The target was a bacterial peptidoglycan-binding protein.

Target sequence: MATVPLTPALAAEYASLFDACTVQPRHAAQVTAAVRGLLQHRDRYAALGSDLGIPWHFPAILHTMECSGRFDRHLHNGDPLTARTSRVPSGRPGQGQPPFTWEQSAADALAMKKLGPGTDWSLPGTLYQFERYNGFGYRLQHGIHSPYLWSFSNHYTGGKYVADGTWSATAVSKQCGAAVLLKELMARGEA

Starting minibinder sequence: EQTEAELQRMAAEFRRLFRQLRADPRNEEAFDALMRLLEGNEELQEFLGEEFNIFQRFARRYWR

The two are predicted to dock like this:
């Protein structure tokens, strides 16, 4: 069972937050740049998504968030594709031989998360899977809307883990949130 | 299935061990204990969230 299940109440929260989401004006240029960056590789993400039964924008945004869009890194944890992942997880992909293509790595990572055509890819379901991928620490331990989703929007003003792993209530994420990227893609007719 | 209280205790143990490992990156015992705590425990990984990501980056640097 997931640590936080996608209940009707949580789905309504995501829908409400998404509808009310606005980009902080000082970040507008960075949001535009991030969306343009992931669009440069849309066909690659779409091919992967078609093979896996996943909307193209999910792996695209996830790759941006986790790997800064680098196709030489495992989607699981950012390890180099020249070997299986070290820790954590260890030994992935379990099949095939290194070096891996990014697509081999991404398919394995998404399969480990049980993501595919049976996943609820509605808007709330998509936002849920983004939060779950990063984990529910912000929600469960600090009671804030996760910066992984909402950074650069009106829903997030501060709080993050700093480099030594400790919590800072005043530190602010400098990475555009996944929900913000998704909303911008939808506004452009791309998602 | 793990309760929130169980997850809080394991997270506290994670933080204790990670502090030891940051103080001495060659501490094999702390690293092995962290790996036993984390490996296969998706609920704890989700509970920790970004803390877990930070540990992964540390481990990649020192324990490749």
């Amino acid at each position: 069972m997931a640590t936080v299940p996608l209940t009707p109440a949580l789905a309504a929260e995501y829908a409400s937050l998404f509808d009310a989401c606005t980009v902080q004006p000082r970040h507008a240029a960075q949001v535009t740049a991030a969306v343009r960056g992931l669009l440069q590789h849309r066909d690659r993400y779409a091919a992967l998504g078609s093979d896996l039964g996943i909307p193209w924008h999910f792996p695209a945004i996830l790759h941006t968030m986790e790997c800064s869009g680098r196709f030489d890194r495992h989607l699981h944890n950012g390890d180099p594709l020249t070997a299986r992942t070290s820790r954590v997880p260890s030994g992935r992909p379990g099949q095939g031989q290194p070096p891996f293509t990014w697509e081999q790595s991404a398919a394995d990572a998404l399969a480990m998360k049980k993501l595919g055509p049976g996943t609820d890819w509605s808007l709330p379901g998509t936002l849920y899977q983004f939060e779950r991928y990063n984990g529910f620490g912000y929600r469960l331990q600090h009671g804030i809307h996760s910066p992984y989703l909402w950074s650069f929007s009106n829903h997030y003003t501060g709080g993050k883990y700093v480099a030594d792993g400790t919590w800072s209530a005043t530190a602010v994420s400098k990475q555009c949130g996944a929900a913000v990227l998704l909303k911008e893609l939808m506004a452009r007719g791309e998602a | 299935e793990q309760t929130e209280a169980e997850l809080q205790r394991m997270a506290a143990e994670f933080r204790r061990l990670f502090r030891q490992l940051r103080a001495d990156p060659r501490n094999e015992e702390a690293f092995d204990a962290l790996m036993r705590l984390l490996e296969g425990n998706e609920e704890l990984q989700e509970f920790l969230g970004e803390e877990f990501n930070i540990f992964q980056r540390f481990a990649r640097r020192y324990w490749r």

All structures and binding effects described here were computed, and none was measured.

The first variant changed Leu7 to Ser in helix 1 of the binder, where the leucine grazed target Thr3. Following this swap, predicted binding was reduced relative to the starting design, which remained the reference. Ser7 made no lasting contact, and binder Glu43 and Glu46 lost their hydrogen bonds to target Thr3. The leucine may have helped position the target's N-terminal stretch for those bonds.

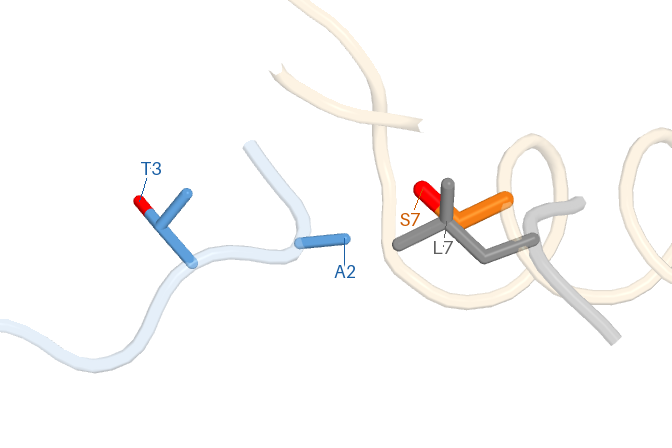
Leu7 to Ser beside target Ala2 and Thr3, with the old side chain gray, the new one orange and target residues blue. These views use one predicted model apiece and draw its polar contacts as dashes; a bond that most other predictions lack is treated as absent in the text.

Arg15 to Gln replaced a helix 1 residue that hydrogen-bonded to target Gln141. The swap was a large predicted loss for binding. The binder could no longer be placed reliably on the target. Glutamine can also form hydrogen bonds, so arginine's reach or charge was probably what mattered.

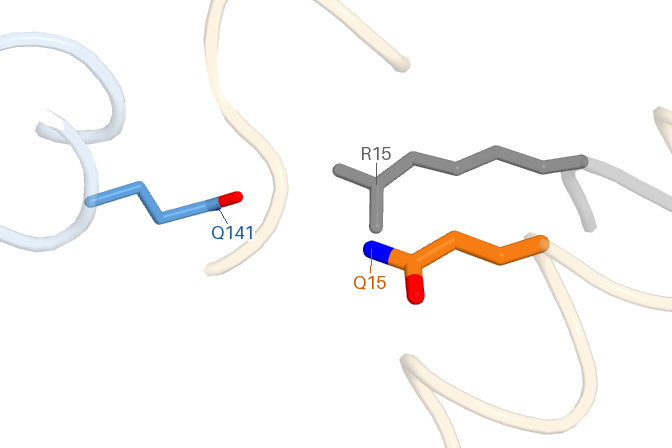
Arg15 to Gln, shown with target Gln141.

Glu39 to Asn altered a binder loop residue in light contact with target Ser90. Computed affinity following the swap turned out lower. The binding geometry became uncertain, which so faint an original contact did little to explain.

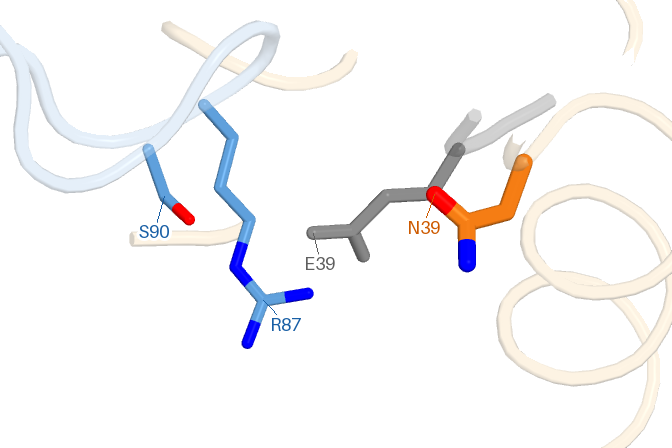
Glu39 to Asn, shown with target Arg87 and Ser90.

The next variant combined Arg22 to Asn, Glu46 to Thr and Asn53 to Phe. Binder Arg22 lay against target Asp164 and bonded to its backbone, while binder Asn53 brushed target Asn134. Binder Glu46 hydrogen-bonded to target Thr3 and rested against target Arg132 and Phe136, with a salt bridge to the former and a backbone bond to the latter. With these swaps, the binder was expected to bind far less tightly. No dependable complex emerged. Removing the long, charged side chains at 22 and 46 was a plausible cause, though no swap was isolated.

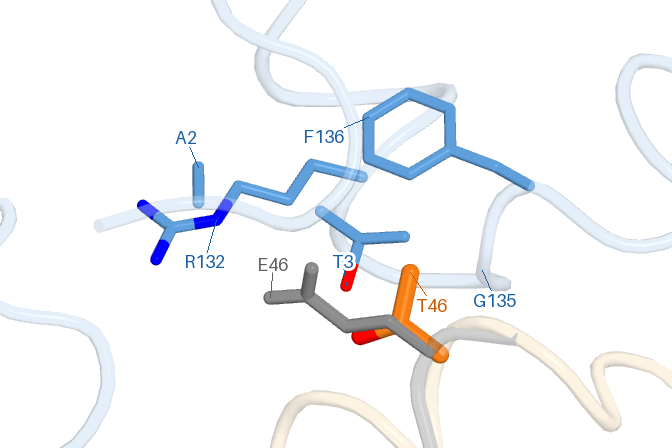
Glu46 to Thr, overlaid on the reference pose near target Thr3, Arg132 and Phe136.

Arg22 to Glu was paired with Glu39 to Asn, changing the binder residues that met target Asp164 and Ser90. Relative to the reference, the pair made a much poorer predicted binder. Its position on the target was unresolved. The loop swap alone had cost less, suggesting further harm from Glu22, perhaps because it brought a negative charge toward the target's aspartate.

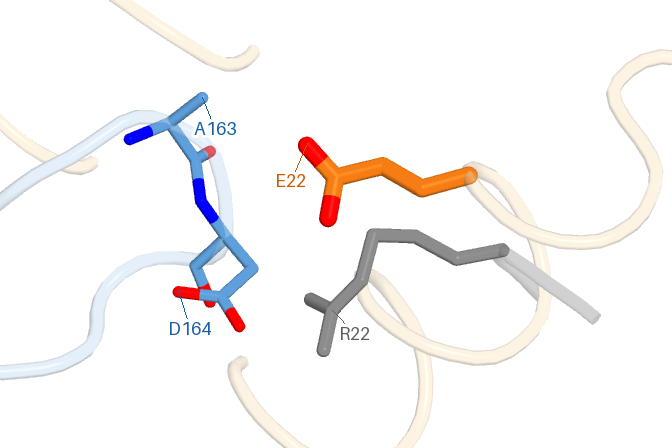
Arg22 to Glu, shown with target Ala163 and Asp164.

Arg15 to Ser, Glu39 to Ser and Leu48 to Gln came together. Binder Arg15 bonded to target Gln141, Glu39 grazed target Ser90, and Leu48 in helix 3 skimmed target Gly137, Gln141 and Tyr161. With these swaps, the prediction was that the binder might well bind far less avidly. There was no trustworthy arrangement to inspect. Shortening residue 15 could again have contributed, as could a polar group at the previously hydrophobic position 48.

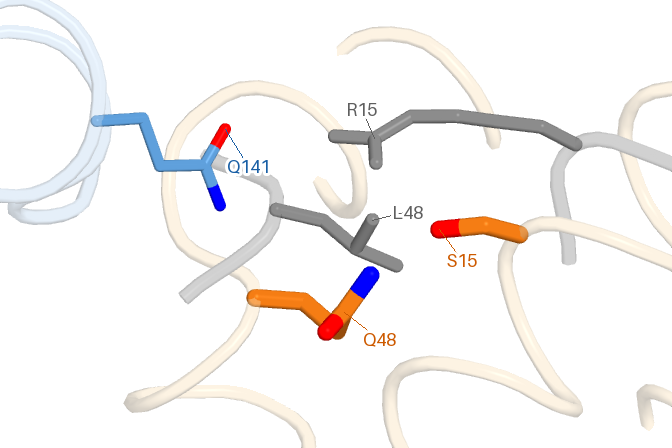
Leu48 to Gln and Arg15 to Ser, shown with target Gln141.

Another variant carried Glu42 to Asp, Phe47 to Pro and Glu51 to Tyr. Binder Glu42 just reached target Met112, and Glu51 leaned on target Tyr161. Binder Phe47 sat against target Leu140 and Gln141, its backbone bonding to the latter. Following these swaps, modelled binding was greatly reduced. The new contacts could not be established. Proline lacks both an aromatic ring and an amide hydrogen and may have distorted helix 3, but its effect was not separated from the others.

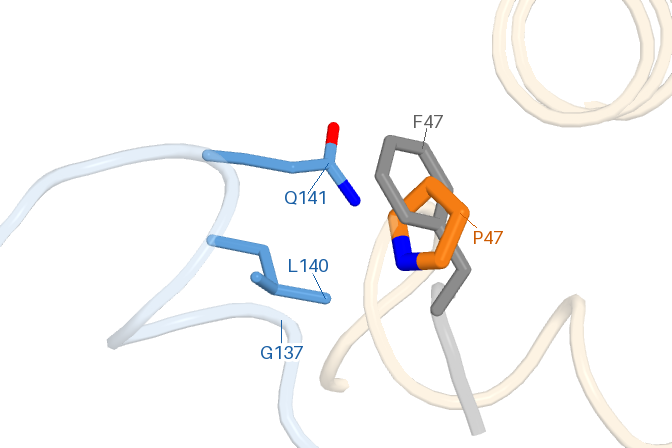
Phe47 to Pro, overlaid on the reference pose near target Gly137, Leu140 and Gln141.

Phe31 to Leu and Arg64 to Gln changed a helix 2 residue resting on target Arg87 and the binder's last residue, which brushed target Pro80. The pair was a predicted gain for binding and became the reference. Leu31 only grazed target Arg87, while Gln64 settled against target Pro80. Binder Glu39 gained a bond to the backbone of target Ser90, and binder Arg60 came near the like charge of target Arg73. Dropping a positive charge near this arginine-bearing surface may have helped, though either swap could have been responsible.

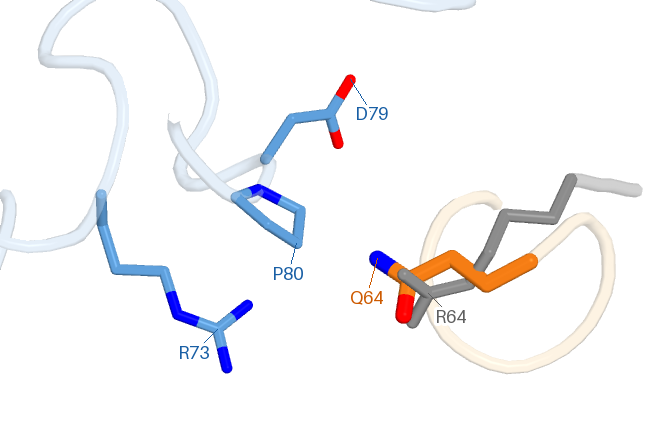
Arg64 to Gln, shown with target Arg73, Asp79 and Pro80.

On that background came Glu46 to Asp, Glu51 to Phe and Gln64 to Phe. Binder Glu46 engaged target Thr3, Arg132 and Phe136, while the other two lay against target Tyr161 and Pro80, respectively. Predicted affinity following the swaps turned out far lower. No clear binding mode remained. Aspartate kept the charge but may have been too short to bridge target Thr3 and Arg132, and the new aromatic rings could also have interfered.

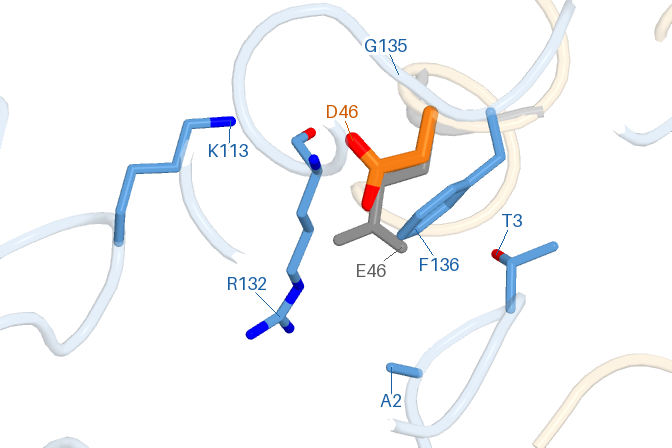
Glu46 to Asp, overlaid on the reference pose near target Thr3, Arg132 and Phe136.

Leu48 to Phe enlarged the binder side chain that skimmed target Gly137, Gln141 and Tyr161. With this swap, the binder was expected to bind much less tightly. Phe48 kept the same faint contacts, but its neighbour Phe47 came away from target Leu140, and binder Arg60 left the vicinity of target Arg73. The extra bulk probably disturbed how helix 3 sat on the target.

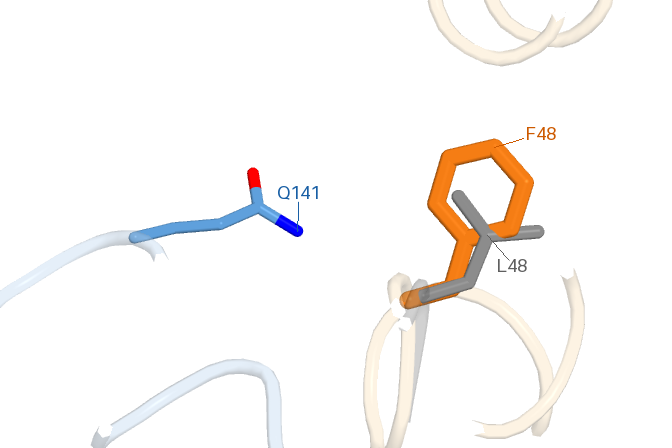
Leu48 to Phe, shown with target Gln141.

Glu42 to Lys, Gln45 to His and Arg60 to Val were tried together. The first two binder residues lightly touched target Lys113 and Val88, respectively. Arg60, in helix 4, bonded to the backbone of target Asn77 and lay against target Gly78, near Arg73. Relative to the reference, the swaps made a far poorer binder in the prediction. Its placement was unreliable. Valine could not supply arginine's hydrogen bond, and Lys42 may have repelled target Lys113, but neither explanation was tested alone.

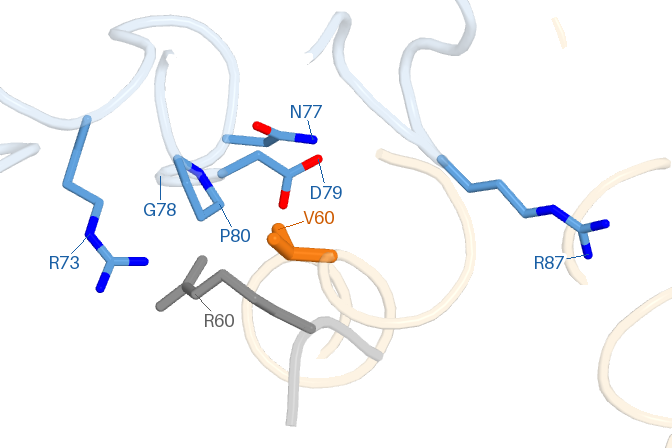
Arg60 to Val, overlaid on the reference pose near target Arg73, Asn77 and Gly78.

Glu39 to Asp and Glu46 to Asn shortened two binder side chains, the first bonded to target Ser90 and the second engaged with target Thr3, Arg132 and Phe136. With this pair, the modelled binder might well bind less avidly. Asp39 still bonded to target Ser90, though no longer to its backbone. Asn46 retained only the backbone bond to target Phe136. The loss of the salt bridge and other contacts at 46 seemed the likelier cause.

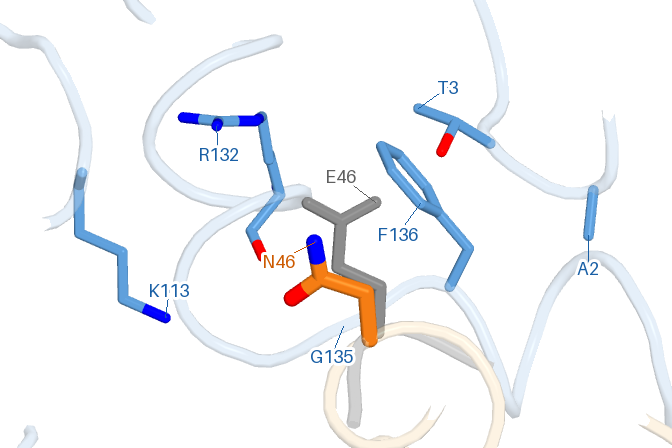
Glu46 to Asn, shown with target Thr3, Arg132 and Phe136.

Glu39 to Ile, Phe47 to Arg and Phe52 to Leu followed. Binder Glu39 bonded to target Ser90, Phe47 rested on target Leu140 and Gln141, and Phe52 pressed against target Val88. Following these swaps, computed binding was sharply reduced. The complex was too uncertain to assign contacts. A charged side chain probably suited target Leu140 poorly, although the smaller residue at 52 and the nonpolar one at 39 may have shared the blame.

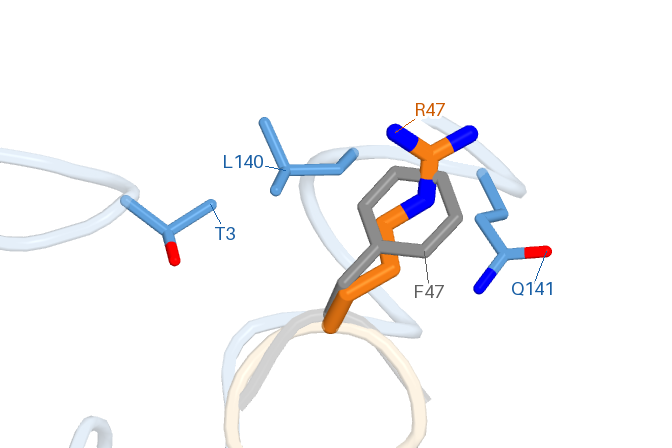
Phe47 to Arg, overlaid on the reference pose near target Thr3, Leu140 and Gln141.

Gln56 to Lys changed a helix 4 residue that lay against target Asn77 and bonded to the backbone of target Val88. The swap was a gain for predicted binding and was carried into the reference. Lys56 rested against target Val88 without that bond. Binder Glu39 lost its bond to the backbone of target Ser90, and binder Arg60 came off target Gly78. Lysine's long aliphatic stem may have suited the valine, but the contacts did not clearly explain the gain.

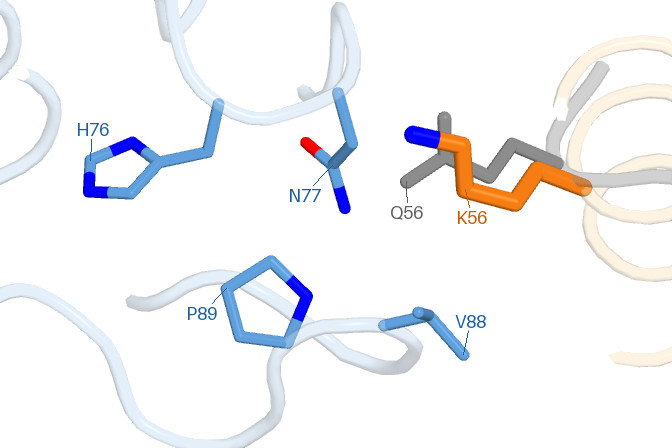
Gln56 to Lys, shown with target His76, Asn77, Val88 and Pro89.

Glu28 to Arg and Met35 to Ile in helix 2 were combined with Ala59 to Val in helix 4. Binder Met35 rested on target Val88, and the other two had no consistent contact. Modelled affinity following the swaps turned out higher, and this variant became the reference. Ile35 met both target Arg87 and Val88, and Val59 reached target Arg87. Binder Leu31, Phe55 and Arg60 also closed onto target Arg87, Val88 and Gly78, respectively. A fuller nonpolar surface around the target's Arg87 and Val88 plausibly outweighed placing binder Arg28 near that positive charge, though no single swap could be credited.

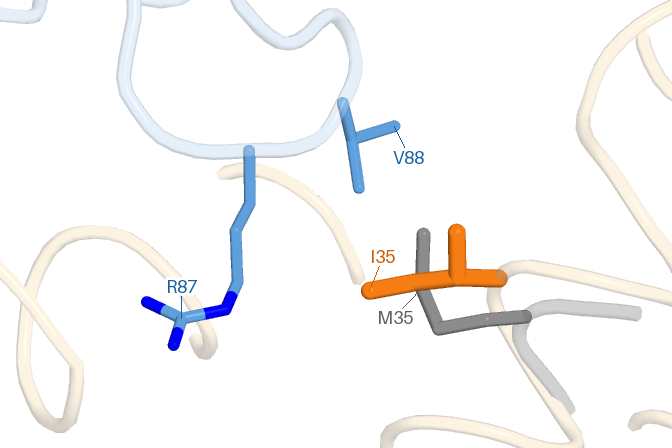
Met35 to Ile, shown with target Arg87 and Val88.

Glu1 to Pro, Glu43 to Lys and Leu48 to Tyr were applied to that design. Binder Glu1 lay against target Met1, the backbone of Glu43 bonded to target Thr3, and Leu48 grazed target Gly137, Gln141 and Tyr161. With these swaps, the binder was expected to bind far less tightly. Pro1 made no lasting contact, Lys43 bonded to and rested on target Met1, and Tyr48 pressed against target Gln141. Meanwhile binder Arg15 lost its bond to target Gln141, Glu46 its bond to the backbone of target Thr3, and Leu31 its packing against target Arg87. As with Phe48, an aromatic ring may have unsettled nearby contacts, although here it was not isolated.

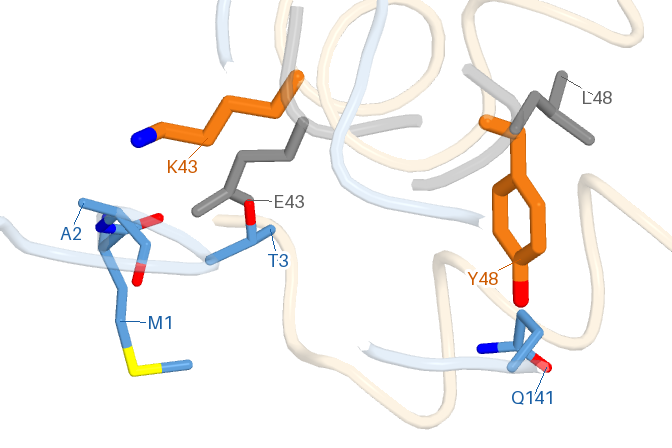
Glu43 to Lys and Leu48 to Tyr, shown with target Met1, Thr3 and Gln141.

The best design overall carried Glu28 to Arg, Phe31 to Leu, Met35 to Ile, Gln56 to Lys, Ala59 to Val and Arg64 to Gln. It was predicted to bind far better than the start, with a confidently modelled interface.

Final sequence: EQTEAELQRMAAEFRRLFRQLRADPRNREALDALIRLLEGNEELQEFLGEEFNIFKRFVRRYWQ

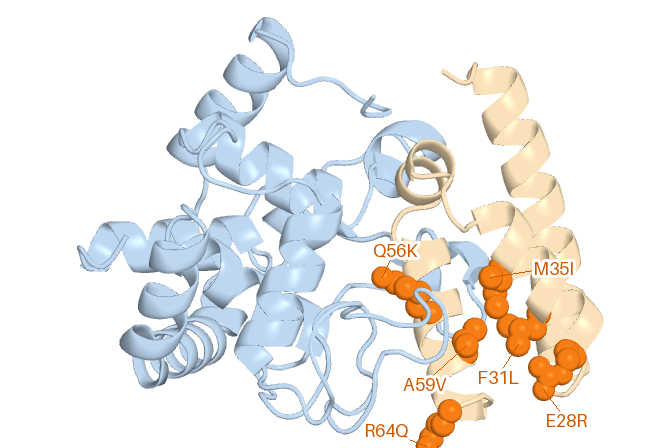
The whole final complex, with the target pale blue, the binder pale orange and side chains that differ from the start as orange spheres.

The predictions favored a binder that enclosed the target's Arg87 and Val88 with nonpolar groups, supplied here by Leu31, Ile35, Phe52, Phe55, Val59 and the stem of Lys56. In the final complex, Lys56 also bonded to the backbone of target His76. Helix 3 did best with a long acidic side chain at 46 for target Thr3 and Arg132, phenylalanine at 47 for target Leu140 and Gln141, and leucine at 48. Arginines at binder positions 15, 22 and 60 offered hydrogen bonds to target Gln141, Asp164 and Asn77, respectively, though only Arg15 was tested alone. Binder Glu50 and Ile54 lay against target Tyr161 but were never varied.

The predictions argued most directly against glutamine at binder position 15 and aromatic bulk at 48, and less strongly against serine at 7 and asparagine at 39. Every variant that shortened Glu46 or replaced Arg22, Phe47 or Glu51 also fared worse, always alongside other swaps. Light contact with the target did not make a position free to change, since single swaps at binder Leu7, Glu39 and Leu48 each lowered predicted binding.